Tuning a nanobody against a nucleotidyltransferase

The starting design is a nanobody that sits with its CDR1 and CDR2 on a partly hydrophobic patch of the target, a nucleotidyltransferase, while CDR3 reaches across neighboring charged residues. All structures and binding effects here come from computation, with nothing measured in a lab.

Target sequence: MIIQTLKDIATRLKRGGIPCMVIGGQAVAVYGRPRFTEDIDITIALTPDEAEKILRAVDESFTILPEDAQRFVRETWVLPLEHRETKVRVDIIFSITPFEREAIEKAREIEIDDVSVPYALPEYLVVQKIMTGRVKDLEDVAGIMEVQGETIDIGEIERLIKTFGAGEEGKAWRNRWKKLKKELKR

Starting nanobody: QVQLVESGGGLVQAGGSLRLSCAASGFTSSRIFMWWYRQAPGKEREWVAAIFIRLGLTWYADSVKGRFTISRDNAKNTVYLQMNSLKPEDTAVYYCNVWAVDSGGDTDRYWGQGTQVTVSA

Modelled complex:
Amino acid sequence: MIIQTLKDIATRLKRGGIPCMVIGGQAVAVYGRPRFTEDIDITIALTPDEAEKILRAVDESFTILPEDAQRFVRETWVLPLEHRETKVRVDIIFSITPFEREAIEKAREIEIDDVSVPYALPEYLVVQKIMTGRVKDLEDVAGIMEVQGETIDIGEIERLIKTFGAGEEGKAWRNRWKKLKKELKR
Amino acid sequence: QVQLVESGGGLVQAGGSLRLSCAASGFTSSRIFMWWYRQAPGKEREWVAAIFIRLGLTWYADSVKGRFTISRDNAKNTVYLQMNSLKPEDTAVYYCNVWAVDSGGDTDRYWGQGTQVTVSA
């Protein structure tokens, strides 16, 4: 049911010309230690004023949960969907920041049967979770670092933190990363 | 941790009113949405009302628009569903739901245990 829904949303976003990437628990399942997750989280490269594009792309297969969806998107920058057949929740996040736009541009295509699905790169997923810093997020980072081993690019992670975390808010990110590196002996 | 506690369900005659409450705690996300869903016997669960907590913005399903009002008391971390002009077809278990979207775009959903609303003719 998750895989069917993931293939359907990826196909529809690609057909609609909407650049995107899978994030959250589904991306963690590919790169790190899997944990239970019911939902599919996807960041898209649209602004809220472009919402009609995604609404048209998904309408056939997905229930759009809010009935005033354009207002919902305009005010919140998110759009909750539910697959009509599988009932799997798909949460669409409109990209706000240069970090998110770069991540989408560099997303990795992963083949799932006959469908190519874009995923956030593991370095971007790590930085995203460092930015949020919840215990669950830092546990996900530890799992990704462990499973990826030497294939993860620590230099790229540090470049991203430096580039996008230069100000006051970035101080917390740098401190979290430093602590995590020490705990993981990396 | 995240906790949701619903109350206010019961038996009421058609045309009457009930107010449901959902007390929510343990959230640190930047975007928190609280929803009321309902599920009648043999039917799929459906949303009826939603509120974006920080800004107090609300959305309603067409079937309840004008009759139901969702509101918040941020000091008590509580959301209410005022249900007026109740009809037998409003009979269902009503669920409080929290949808938390953090700044990184990760999302989580949490459900309450549900409270029964029964509307008699």

Numbering runs sequentially along each chain rather than following an antibody scheme, and every mutation is in the binder.

The first round combines Arg31→Thr in CDR1 with Trp99→Asp in CDR3. Arg31 hydrogen-bonds to the backbone of target Thr76, while Trp99 lies against target Phe72, Val78 and Pro80 and hydrogen-bonds to Asp91. This variant is predicted to be a far weaker binder than the start, which is kept. No reliable pose emerges. Putting a carboxylate beside target Asp91 may be unfavorable, but either mutation could be responsible.

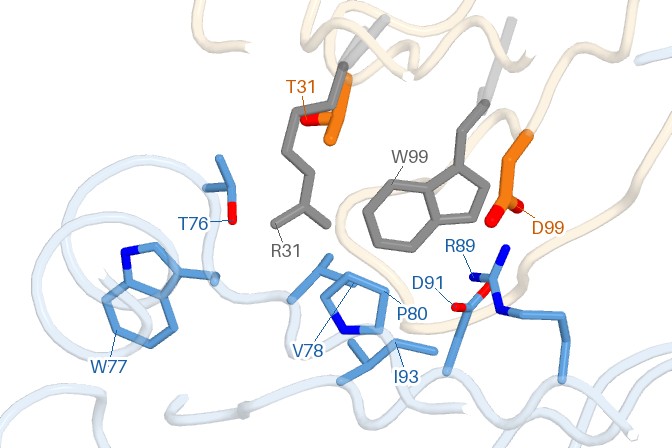
Trp99→Asp and Arg31→Thr near target Thr76, Val78, Pro80 and Asp91, with old side chains gray, new ones orange and target residues blue. Dashes in these pictures mark polar contacts in a single prediction; the text counts only contacts that most of the models share.

Round two tries Arg54→Lys in CDR2, plus Trp99→Lys and Asp108→Glu in CDR3. Arg54 has no lasting contact, Trp99 sits as just described, and Asp108 pairs with target Arg134 and Lys136. If these mutations are made, the binder is expected to bind better, so all three carry forward. Lys54 still has no stable partner, but Lys99 forms salt bridges with target Asp39, Asp41 and Asp91, and Glu108 with Arg35 and Lys136. A positive charge plausibly suits that acidic cluster, though the credit cannot be divided.

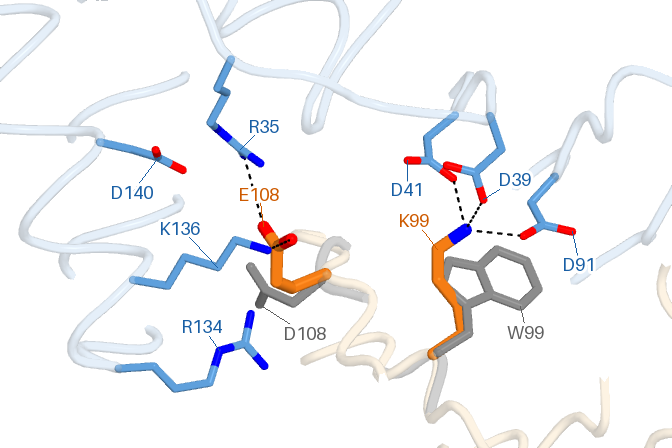
Asp108→Glu and Trp99→Lys near target Arg35, Asp39, Asp41, Asp91 and Lys136, with the old binder laid onto the new pose.

Round three examines Trp35→Phe in CDR1, where the tryptophan rests on target Leu65, Pro80 and Arg89. Predicted binding is diminished, and Trp35 stays. Phenylalanine only grazes Arg89, suggesting that it takes the larger indole to span this surface.

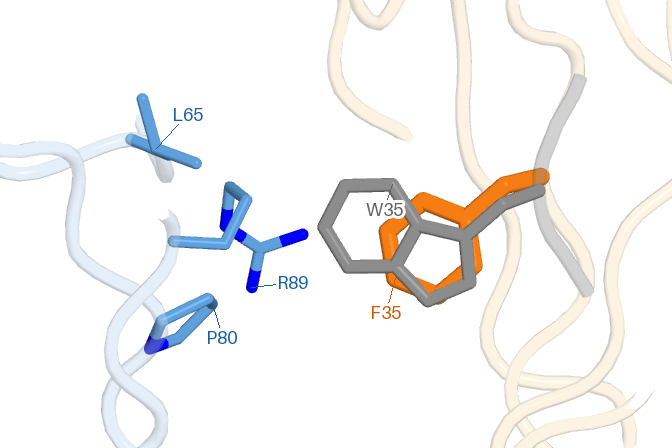
Trp35→Phe beside target Leu65, Pro80 and Arg89.

Round four makes Arg31→Val, along with Gly105→Leu and Asp106→Leu in CDR3. Arg31 holds its backbone hydrogen bond, Gly105 skims target Ile23, Ile93, Glu100 and Gln128, and Asp106 touches Gln128 and pairs with Lys129. In the model, the variant looks like a much worse binder than the best design so far, and it is dropped. The pose moves and Val31 loses contact. Leu105 meets target Ile23, Gln128, Lys129 and Thr132, while Leu106 lands on Asp41, Asp91 and Ile93. The new packing probably fails to repay several lost salt bridges and hydrogen bonds.

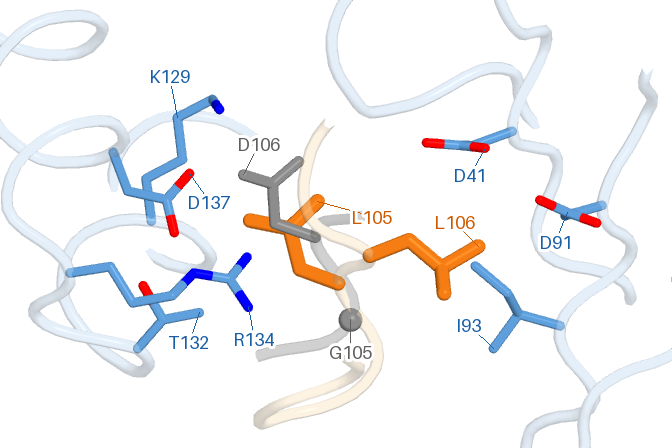
Asp106→Leu and Gly105→Leu near target Asp41, Asp91, Ile93, Lys129 and Thr132, with the old binder laid onto the new pose.

Round five is Val101→Ile in CDR3, where valine just reaches target Val78 and Ile93. This variant is computed to be a stronger binder and becomes the best design so far. Isoleucine settles against both strand residues, its extra carbon likely closing a small hydrophobic gap.

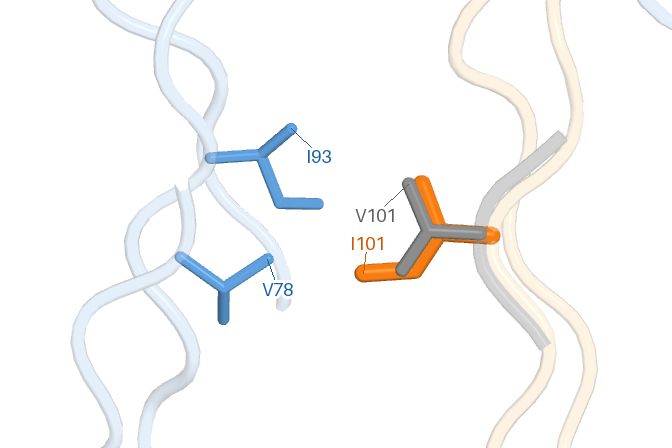
Val101→Ile beside target Val78 and Ile93.

Round six tries Leu55→Val in CDR2, where leucine leans on target Glu75. With this mutation, the binder is expected to bind about equally well, and Leu55 is retained. Valine hardly reaches Glu75, so hydrophobic contact with that acidic side chain seems to be worth little.

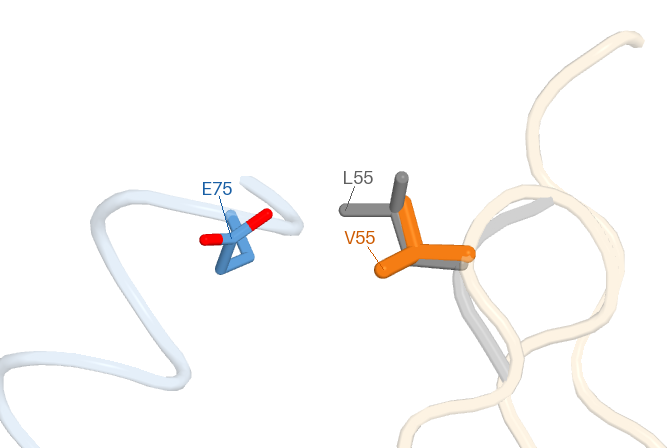
Leu55→Val beside target Glu75.

Round seven examines Arg31→Gly, Phe33→Trp and Ile101→Leu together. Arg31 bonds to the target's Thr76 backbone, Phe33 in CDR1 nestles against target Phe72, Thr76 and Val78, and Ile101 covers Val78 and Ile93. Modelled binding is greatly diminished, and none is kept. With no trustworthy pose, the contacts cannot say which mutation is to blame.

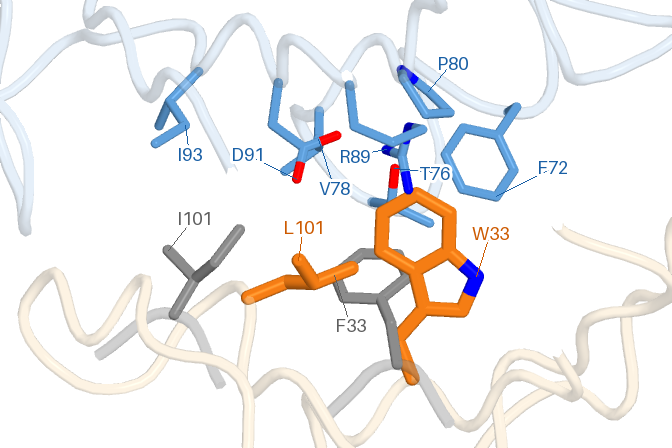
Phe33→Trp and Ile101→Leu near target Phe72, Thr76, Val78 and Ile93.

Round eight pairs Phe33→Thr with Phe52→Ile in CDR2, replacing two rings that both touch target Thr76. The variant looks like a far worse binder in the prediction and is set aside. Ile52 contacts target Phe72 and Thr76, but Thr33 only brushes Phe72. Lost coverage at position 33 is a likely contributor.

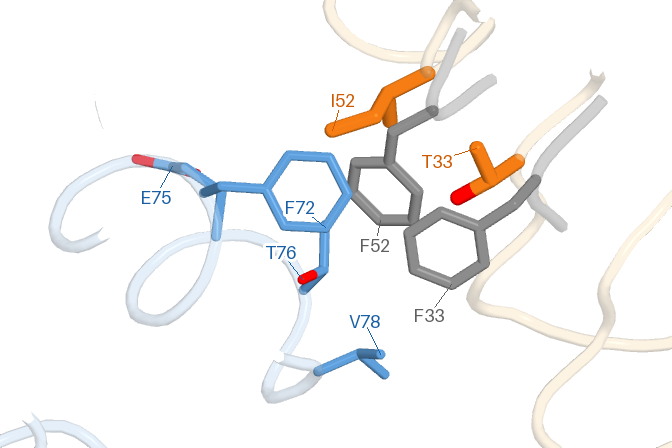
Phe52→Ile and Phe33→Thr near target Phe72, Thr76 and Val78.

Round nine brings Leu55→Pro, Lys99→Arg and, in CDR3, Asp102→Ser. Leu55 touches target Glu75, Lys99 bridges the three target aspartates, and Asp102 contacts Thr132 and pairs with Arg134. This is predicted to be a much weaker binder than the best design so far, which stands. Pro55 scarcely meets Glu75, Arg99 loses Asp41 and sits near the target's positive Arg89, and Ser102 gives up the salt bridge. Poorer charge matching may contribute, though new salt bridges form elsewhere.

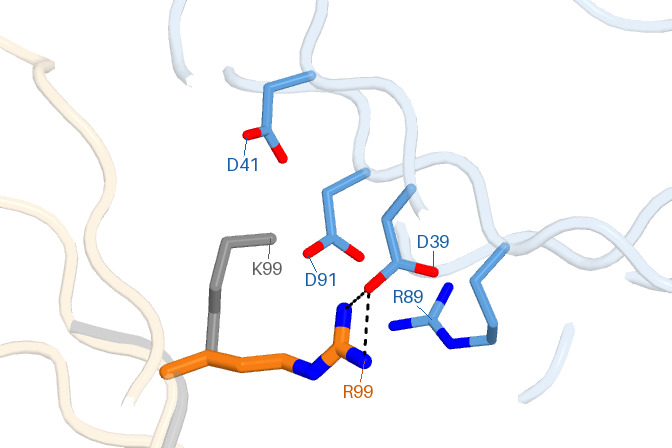
Lys99→Arg among target Asp39, Asp41, Arg89 and Asp91.

Round ten combines Ile101→Gln with Asp106→Tyr. Ile101 lies on target Val78 and Ile93, while Asp106 pairs with Lys129 and Arg134. If both are made, the binder should bind about as well, by the calculation, and the pair is not adopted. Gln101 makes only glancing contacts, but Tyr106 covers target Asp41, Val78, Asp91 and Ile93 and hydrogen-bonds to Asp91. The tyrosine may make up for the lost packing and salt bridges.

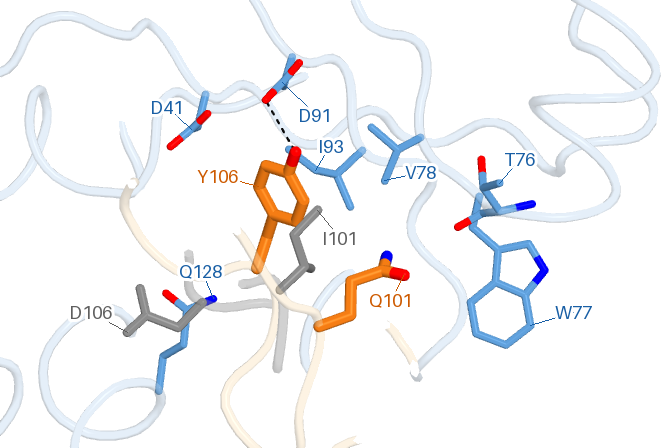
Asp106→Tyr and Ile101→Gln near target Asp41, Val78, Asp91 and Ile93.

Round eleven examines Phe33→Leu alone, at the ring touching target Phe72, Thr76 and Val78. Computed binding is reduced, so Phe33 remains. Leucine barely reaches Phe72 and Val78, and binder Arg31 loses its hydrogen bond. A flat aromatic ring apparently fills this spot better.

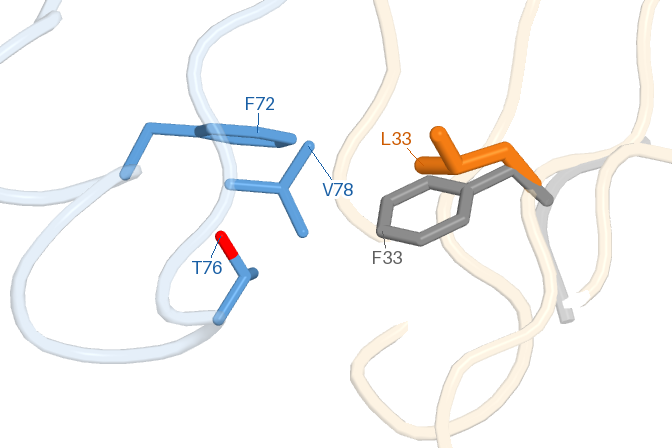
Phe33→Leu beside target Phe72, Thr76 and Val78.

Round twelve makes Gly105→Ser and Thr107→His in CDR3. The Gly105 backbone hydrogen-bonds to target Gln128, and Thr107 to target Asp41. The modelled variant looks like a far worse binder and is discarded. Both hydrogen bonds disappear, with Ser105 making faint contacts and His107 resting on target Asp41 and Ile93. This stretch may need glycine's flexibility or a compact residue at 107.

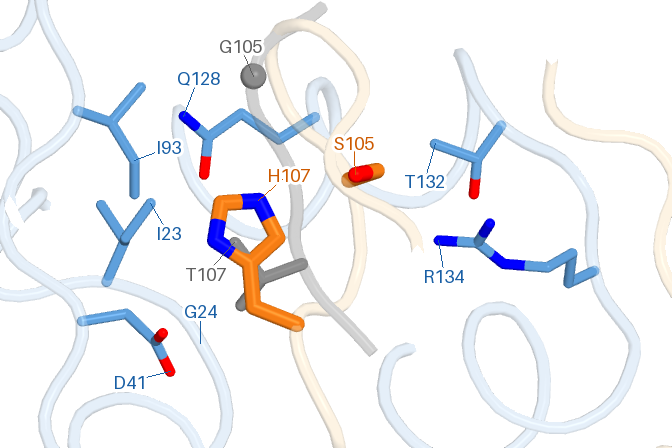
Thr107→His and Gly105→Ser near target Asp41, Ile93, Gln128 and Thr132.

Round thirteen tries Phe33→Ile, again replacing the ring on target Phe72, Thr76 and Val78. This variant is predicted to be a far weaker binder and is not kept. Isoleucine just grazes target Phe72 and Pro80, the binder shifts, and several distant contacts go. Like leucine it lacks the ring, and branching near the backbone may worsen the fit.

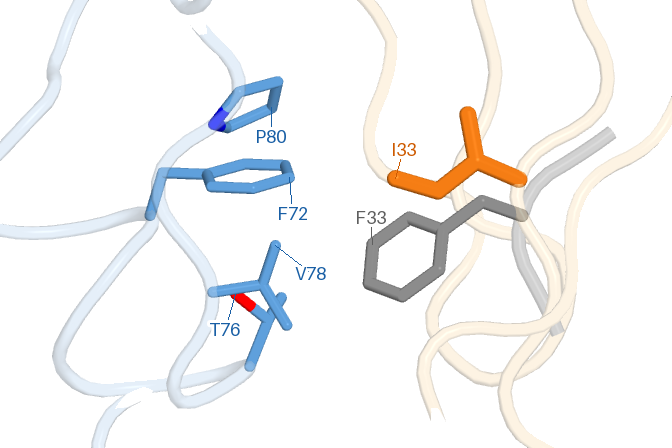
Phe33→Ile near target Phe72, Thr76, Val78 and Pro80.

Round fourteen is Ile101→Tyr, at the contact with target Val78 and Ile93. With it, the binder is expected to bind much worse, so Ile101 stays. Tyrosine keeps both contacts and adds a hydrogen bond to target Asp91, which does not explain the drop. Its bulk may unsettle the fit, since binder Leu57 and Glu108 each lose a contact.

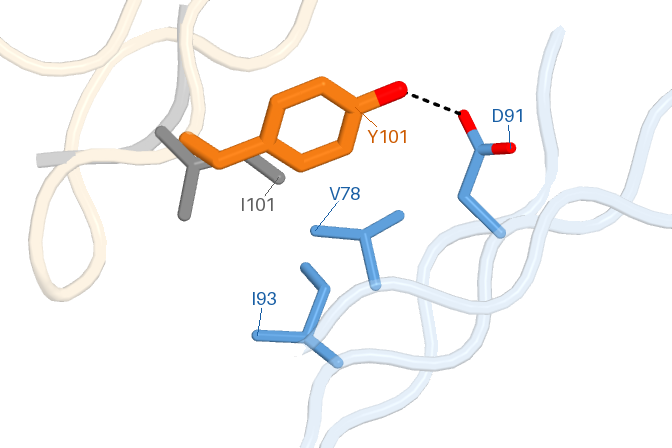
Ile101→Tyr beside target Val78, Asp91 and Ile93.

Round fifteen examines Leu55→Ser with Arg109→Pro in CDR3. Leu55 leans on target Glu75. Arg109 pairs with target Asp39 and Asp91, lies near Arg89, and makes a backbone hydrogen bond to Lys136. Predicted binding is enhanced, and both are kept. Ser55 hydrogen-bonds to Glu75, Pro109 hardly touches Lys136, and binder Tyr110 gains contact with target Arg134. A polar partner for Glu75 or a stiffer loop could outweigh the lost salt bridges, but neither mutation is tested alone.

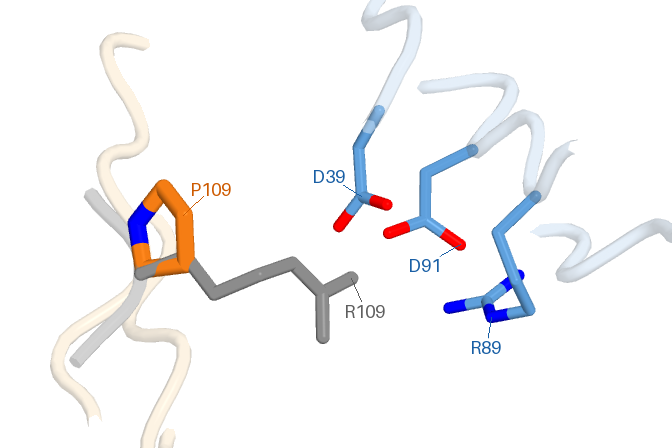
Arg109→Pro near target Asp39, Arg89 and Asp91.

That variant is the overall best, carrying Arg54→Lys, Leu55→Ser, Trp99→Lys, Val101→Ile, Asp108→Glu and Arg109→Pro. It has a confidently modelled interface and is predicted to bind far better than the start.

Final nanobody: QVQLVESGGGLVQAGGSLRLSCAASGFTSSRIFMWWYRQAPGKEREWVAAIFIKSGLTWYADSVKGRFTISRDNAKNTVYLQMNSLKPEDTAVYYCNVKAIDSGGDTEPYWGQGTQVTVSA

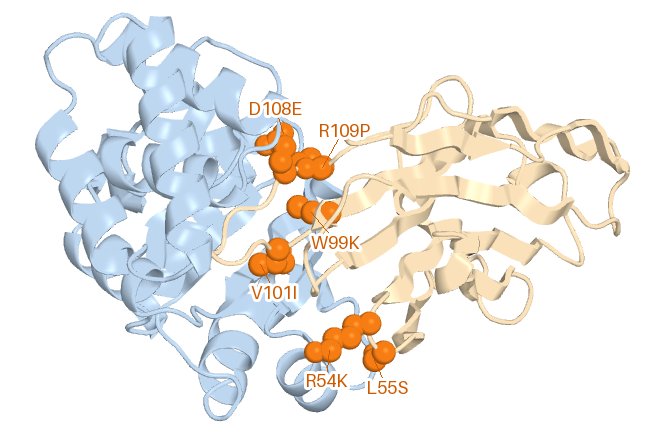
The whole final complex, with the target pale blue, the binder pale orange and side chains that differ from the start as orange spheres.

For this target, the predictions favor aromatic residues on the hydrophobic patch: Phe33 against target Phe72, Thr76 and Val78, and Trp35 against Leu65 and Pro80. Single mutations support both, as they do a medium-sized isoleucine at 101 over target Val78 and Ile93. With less direct support, they favor Lys99 facing target Asp39, Asp41 and Asp91, acidic residues at 102 and 108 for Arg134, Arg35 and Lys136, and Ser55 by Glu75 together with Pro109. They argue against aliphatic residues at 33, a smaller ring at 35 and tyrosine at 101. They also suggest leaving Arg31 and Gly105 alone, although those are only ever changed alongside other residues.